Substitutions in a nanobody against a secondary thiamine-phosphate synthase enzyme

The target, a secondary thiamine-phosphate synthase enzyme from Acidobacteriota: MEHTTIRLETSCPTEFIDLTDRLASLVAMSGVRTGLLNVQSLHTTLGIIVNEHEPLLLADFATLLEKTAPRQASYRHDDTAVRTVNLTAGERVNGHAHCQALLLAPSACLNVVDGRLRLGQWQRVFVVELDGPRRREISVAIFGERAR

The starting nanobody: QVQLQESGGGLVAAGGSLRLSCAASGNIDENYDLGWYRQAPGKERELVASISYRKLPDYADSVKGRFTISRDNAKNTVYLAMASLKPEDTAVYYCAANRLVPLPGGAKLLEGPDYWGQGTQVTVSS

Predicted starting complex, target first:
């Protein structure tokens, strides 16, 4: 089994970061021929999706996330006069980001076949930043059978 | 092409403080992370703290709350303020720089350090 952490610096409040080529390279370097890759966000405001990498579609995703859980709405999580659990100094106002993240997956598990990540023609793997810019970590585990 | 010069190491009593400095020269721009690693005798070199051009810091768990990294982009200098020092902080401290790999859309991948300083000894006595 191979384990790697991808470390990122994200650049905007909402950002779709295509990691497909990096994940494919990790599979190639692992020597695994048949097995699984799991990619997992280590953050509650960073999601993982598999979808098409088309810039207008990514803009539609951002609109949908904003419509569903707007930054300007009130969230009980942000009320530090009331909340005492997990309260930290200097934390950002980010209830919207947690609510948006609820709608996304924290991880994706993908097949490795013939030494390659098995993706459809239009499938790309994104990490989705909802509370950026931030330093972020993504855990990648690859396991399976190696060539004989 | 990048040279790193550390200063500020020395001997200090437990509970004391030190401030390390590292001046970077050469072609340093917004795509460089600057940071500090340490290596204790018989151990592997480990990340202590790093900081991006945008001043986003990253800390090892063992130093959170005790150490503070900062960066002066005009001087290409990174600082490590170490407080509440413990004997287990004794190590050679290395300044490091690594170029971040830009991704489309502005995010950057962090890769291992490309450049190292010569190291400065920090010794914390009981």
């Amino acid at each position: 089994m191979e384990h790697t952490t991808i470390r990122l610096e994200t650049s905007c409040p909402t950002e779709f970061i295509d990691l497909t080529d990096r994940l494919a390279s990790l599979v190639a370097m692992s020597g695994v021929r048949t097995g699984l890759l799991n990619v997992q966000s280590l953050h509650t405001t960073l999601g993982i999706i598999v979808n098409e990498h088309e810039p207008l579609l990514l803009a539609d995703f951002a609109t949908l996330l904003e419509k569903t859980a707007p930054r300007q709405a009130s969230y009980r999580h942000d009320d530090t006069a009331v909340r005492t659990v997990n309260l930290t100094a200097g934390e950002r106002v980010n209830g919207h980001a947690h609510c948006q993240a609820l709608l996304l997956a924290p991880s994706a598990c993908l097949n490795v076949v013939d030494g390659r990540l098995r993706l459809g023609q239009w499938q790309r793997v994104f990490v989705v930043e909802l509370d950026g810019p931030r330093r972020r970590e993504i855990s990648v585990a690859i396991f399976g059978e190696r060539a004989r | 092409q990048v040279q790193l010069q550390e200063s500020g190491g020395g001997l200090v009593a437990a509970g004391g403080s030190l401030r390390l400095s590292c001046a970077a020269s050469g072609n340093i721009d917004e795509n460089y992370d600057l940071g500090w690693y340490r290596q204790a005798p018989g151990k592997e070199r480990e990340l202590v703290a790093s900081i991006s051009y945008r001043k986003l810091p990253d800390y090892a768990d063992s130093v959170k709350g005790r150490f503070t990294i900062s960066r002066d982009n005009a001087k290409n200098t990174v600082y490590l303020a170490m407080a509440s020092l413990k004997p287990e902080d004794t190590a050679v401290y290395y300044c490091a720089a690594n170029r971040l790999v830009p991704l489309p859309g502005g995010a950057k991948l962090l890769e291992g350090p490309d450049y190292w300083g010569q190291g400065t000894q920090v010794t914390v006595s009981s």

The site comprises target strand residues Ile6 to Glu9, Glu15, Ile17 and Arg135, with loop residues including Ser11, His53, Pro133 and Arg134. The nanobody's CDR3 makes backbone hydrogen bonds along the Arg7 to Glu9 strand, while CDR1 and CDR2 gather around the target's Glu9 and Arg135. Both chains are numbered sequentially, without an antibody numbering scheme.

All structures and outcomes here are computed predictions, and none has been measured. Each step changes the running best, initially the starting nanobody, and is compared with it.

1. L109I changes a CDR3 leucine that rests against the target's Leu8. Predicted binding is essentially unchanged, so Leu109 stays. Isoleucine keeps the Leu8 contact and also reaches the target's Arg22, but the position seems to accept either hydrophobic shape.

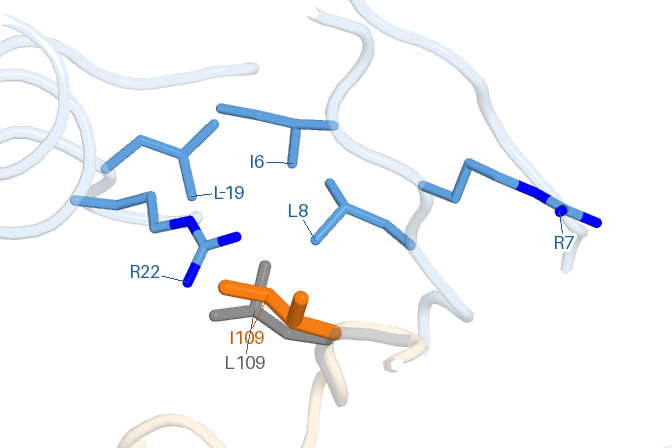
L109I beside target Leu8 and Arg22, with the old side chain gray, the new one orange and target residues blue. Here and below, any dashes link polar atoms that lie close in one sampled model; the text goes by what most predictions agree on, which may be fewer bonds.

2. P57A/L110I alters two loops. Pro57 in CDR2 only grazes the target's Arg135; Leu110 in CDR3 shares a backbone hydrogen bond with Arg7 and lies against Arg7, Leu8, Glu9 and Arg135. The pair comes out ahead in the prediction and is carried forward. Ala57 remains peripheral, and Ile110 keeps all but the Glu9 contact. The binder's Leu56 loses its backbone bond to Arg135, while Asp58 gains a salt bridge there and no longer sits close to the target's Glu137. Better charge pairing may explain the gain, though neither substitution can be credited alone.

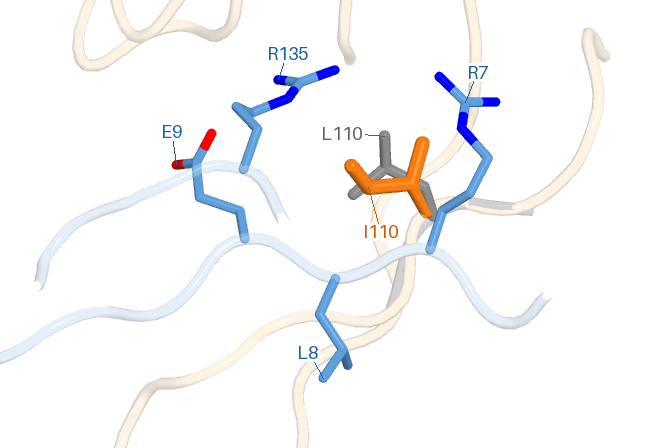
L110I with target Arg7, Leu8, Glu9 and Arg135.

3. P104E replaces a CDR3 proline that has no lasting contact with the target. The design ranks better and becomes the running best. Glu104 merely brushes the target's His53, but the binder's Arg54 now leans on Ser11 and Ile110 reaches Glu9. Any benefit is probably indirect.

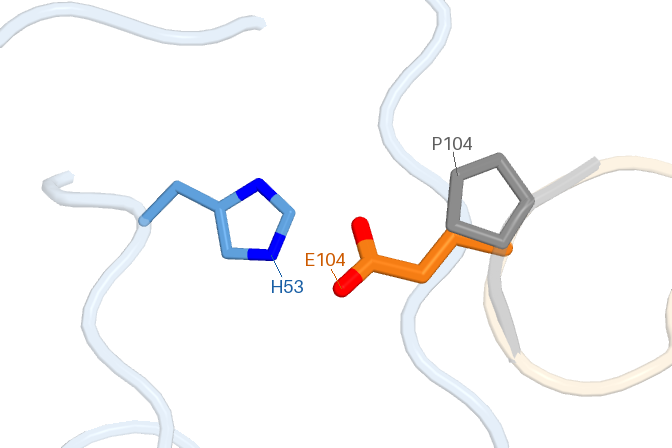
P104E with target His53.

4. L56V/K108R changes Leu56 in CDR2, nestled against the target's Glu9, Pro133, Arg134 and Arg135, and Lys108 in CDR3, whose backbone bonds to that of Glu9. Predicted binding is reduced, and the pair is dropped. Arg108 keeps the backbone bond and adds a salt bridge to Glu9, but Val56 reaches only Arg134, and the binder's Arg54 lets go of Ser11 and Pro133. Valine may be too short, although this step cannot separate the two effects.

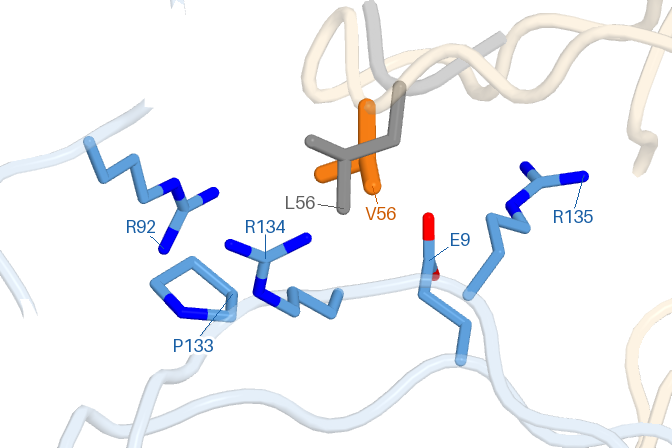
L56V with target Glu9, Pro133, Arg134 and Arg135.

5. G112P replaces a CDR3 glycine that makes no steady target contact. The substitution is predicted to be helpful and joins the running best. Pro112 also stays clear of the target, but the binder's Leu100 now settles against Glu9. Proline restricts the backbone, so it may hold the loop in a shape suited to the site.

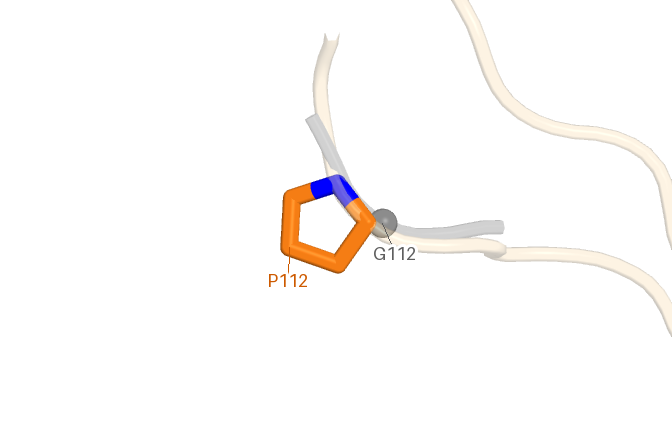
G112P, with no target residue near enough to be drawn.

6. E104P restores the original proline in place of the glutamate that skims the target's His53. The design ranks about the same, and Glu104 is retained. Pro104 again makes no steady contact. This casts doubt on how much the glutamate contributes, at least with Pro112 present.

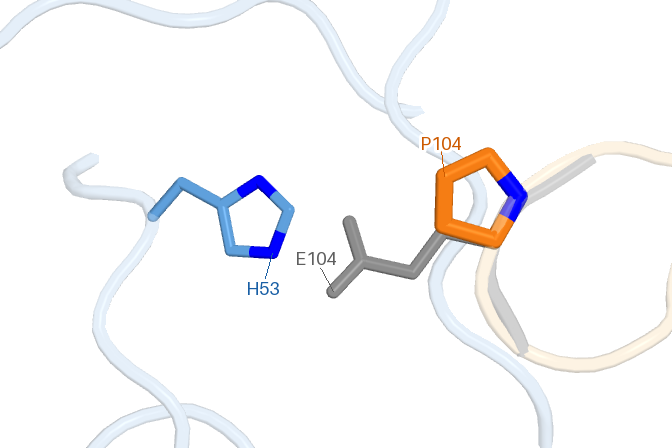
E104P with target His53.

7. K108G/L109W changes adjacent CDR3 residues: Lys108, backbone-bonded to the target's Glu9, and Leu109, which lies on Leu8. The pair falls far behind in the prediction and is discarded. Gly108 loses the backbone bond, and Trp109 sits against Arg7 instead of Leu8. The binder's Arg54 trades Ser11 and Pro133 for a salt bridge with Glu9. Added flexibility, added bulk or both may disturb the pairing with the target strand.

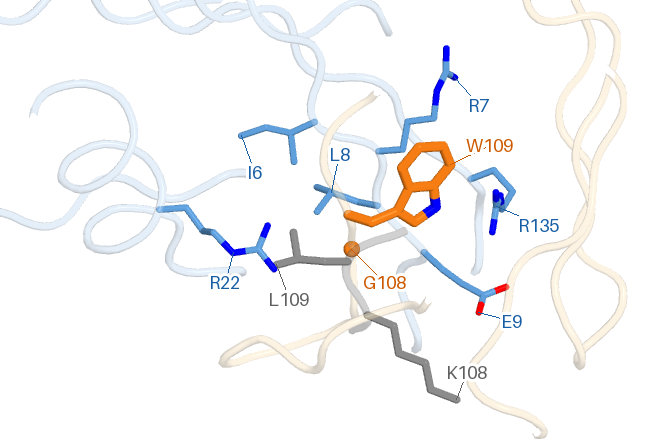
K108G/L109W with target Arg7, Leu8 and Glu9.

8. G106R puts a long, charged side chain on a CDR3 glycine that lightly touches the target's Ser11 and Glu15. Predicted binding is sharply reduced, so Gly106 stays. Arg106 touches the same residues just as lightly, and the contacts do not explain the drop. Perhaps the loop needs a backbone conformation that glycine adopts more easily.

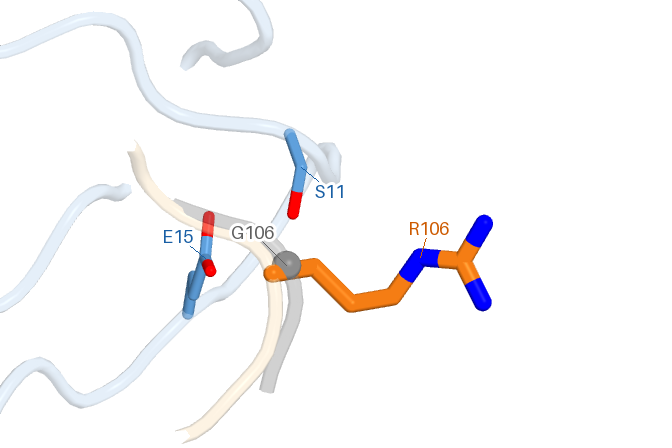
G106R with target Ser11 and Glu15.

9. D58Q neutralizes the CDR2 aspartate that forms salt bridges with the target's Arg7 and Arg135. The substitution is expected to hurt and is not kept. Gln58 hydrogen-bonds to the target's Glu137 instead, and the binder's Arg54 loses its bond to Ser11. A neutral amide appears a poor replacement for an acid beside these arginines.

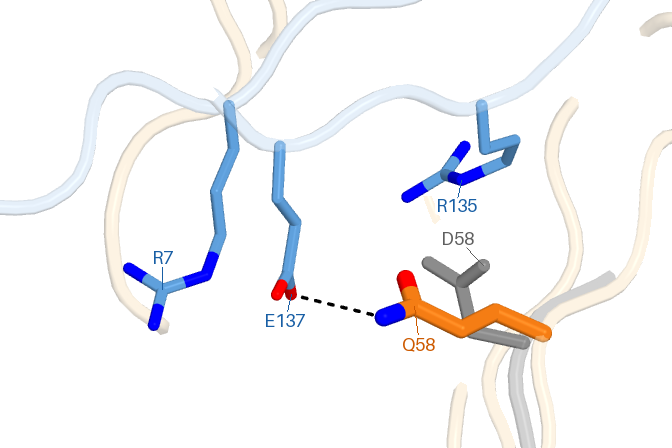
D58Q with target Arg7, Arg135 and Glu137.

10. D33K reverses the charge of a CDR1 aspartate that pairs with the target's Arg135 but also lies near the like-charged Glu9. The design ranks far worse, and Asp33 remains. Lys33 forms a salt bridge with Glu9 but brings positive charge close to Arg135. In CDR2, Ser52 loses its hydrogen bond to Glu9, and Arg54 leaves Ser11 and Pro133. Pairing with Arg135 seems to matter more than relieving the repulsion from Glu9.

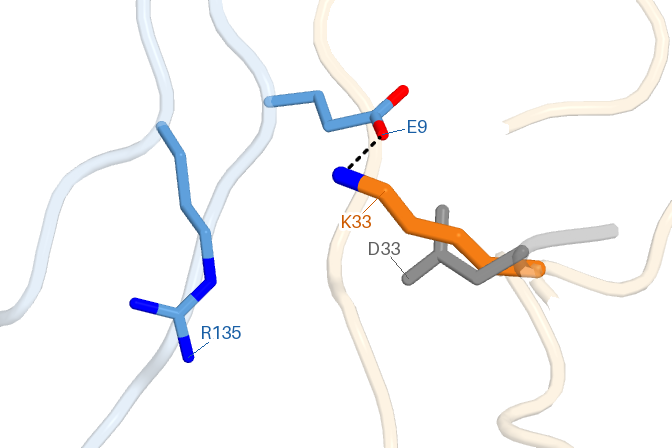
D33K with target Glu9 and Arg135.

11. L56W/A57W enlarges two CDR2 residues: Leu56, set against the target's Glu9 and Pro133 to Arg135, and Ala57, at the edge of Arg135. The pair is predicted to be harmful and is set aside. Trp56 keeps leucine's partners, while Trp57 finds none. The hydrogen bonds from Ser52 to the target's Glu9 and from Arg54 to its Ser11 disappear, suggesting that the combined bulk shifts CDR2.

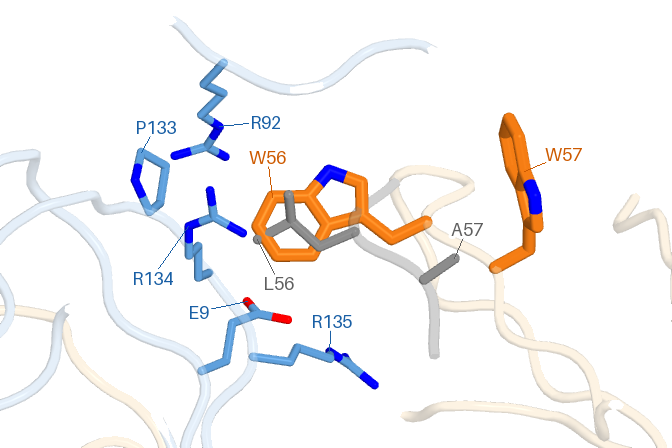
L56W/A57W with target Glu9, Pro133, Arg134 and Arg135.

12. E104L puts a hydrophobic residue in place of the glutamate at the fringe of the target's His53. It is predicted to be harmless but no gain, so the running best stands. Leu104 has no steady contact. With glutamate, proline and leucine ranking alike in this background, the side chain probably matters little.

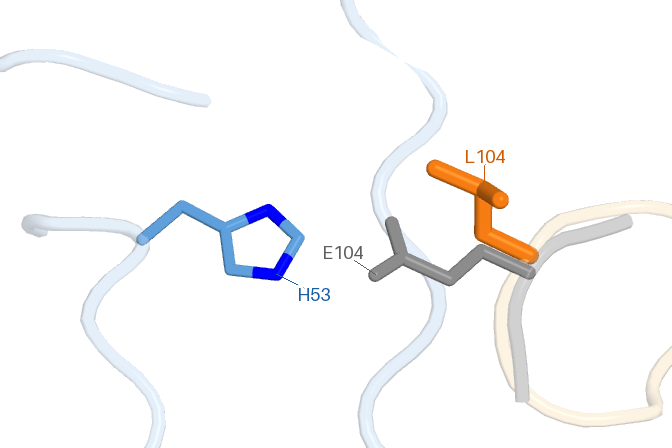
E104L with target His53.

13. S50E adds an acid in CDR2, where serine scarcely reaches the target's Arg135. The design comes out level in the prediction, and Ser50 stays. Glu50 does form salt bridges with Arg7 and Arg135. These may add little because the binder's Asp58 already engages both arginines.

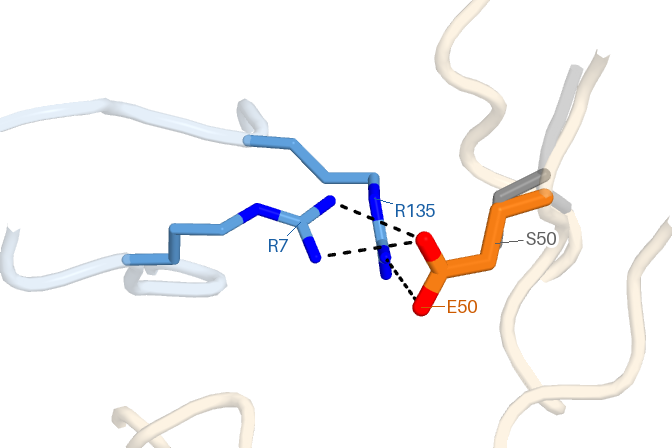
S50E with target Arg7 and Arg135.

14. L56Y changes only the CDR2 leucine that fits against the target's Glu9, Pro133, Arg134 and Arg135. Predicted binding is greatly reduced, and Leu56 is kept. Tyr56 makes no steady contact, and the binder's Ser52 and Arg54 lose their hydrogen bonds to Glu9 and Ser11. Since the larger tryptophan kept its contacts here, shape probably matters more than size alone.

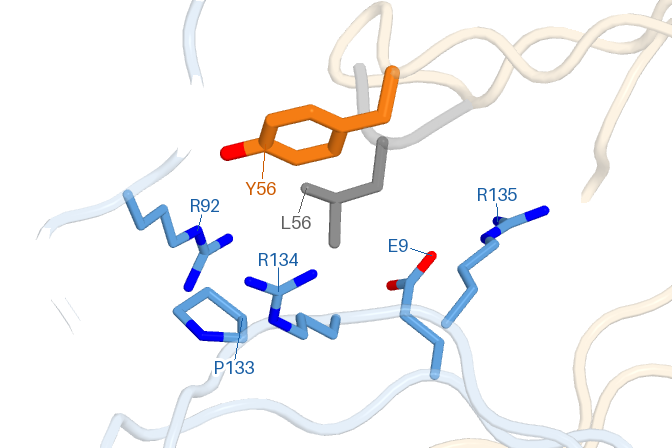
L56Y with target Glu9, Pro133, Arg134 and Arg135.

15. L100P/L109I changes two CDR3 leucines, which rest on the target's Glu9 and Leu8 respectively. The design ranks far worse and is not adopted. Ile109 touches Leu8 and Arg22 as before, but Pro100 loses contact. The binder's Ala107 loses its backbone bond to Glu15, and Arg54 turns from Ser11 and Pro133 to Glu9. Because L109I alone was neutral in an earlier background, Pro100 is the likelier cause, perhaps by distorting the loop.

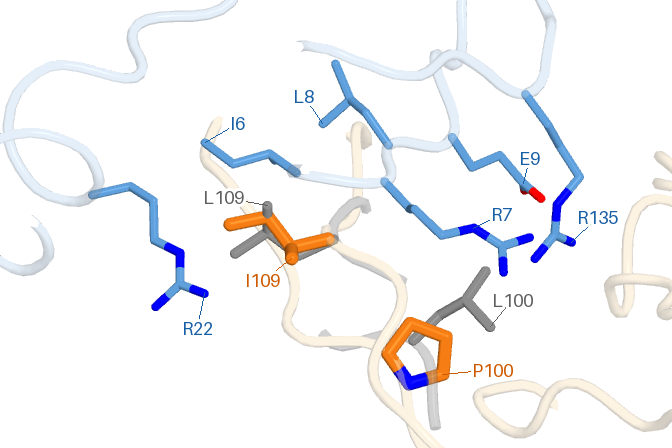
L100P/L109I with target Leu8, Glu9 and Arg22.

The best design overall carries P57A/P104E/L110I/G112P. It ranks far better than the start, and its interface is predicted with confidence.

Its sequence: QVQLQESGGGLVAAGGSLRLSCAASGNIDENYDLGWYRQAPGKERELVASISYRKLADYADSVKGRFTISRDNAKNTVYLAMASLKPEDTAVYYCAANRLVPLEGGAKLIEPPDYWGQGTQVTVSS

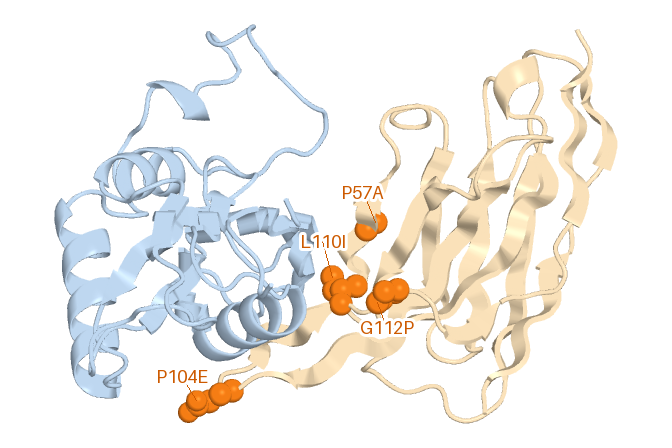
The final complex, with the target pale blue, the binder pale orange and the side chains that differ from the start as orange spheres.

Against this target, the predictions favor a CDR3 whose backbone pairs with the target's Arg7 and Glu9 through positions 110 and 108, with aliphatic side chains at 100, 109 and 110. They favor glycine at 106 and proline at 112, probably for loop shape, while position 104 is tolerant. Facing the target's Arg135 and Arg7, they favor acids at binder positions 33 and 58, though another at 50 adds nothing evident. Leucine is the best residue tried at 56, beside the hydrogen bonds from Ser52 to the target's Glu9 and from Arg54 to its Ser11.

The predictions disfavor aromatic residues at 56, arginine at 106, loss of either key acid, and probably proline at 100. Above all, they favor preserving the existing network: every design that gains a salt bridge to Glu9 also loses Arg54's bond to Ser11 and ranks worse.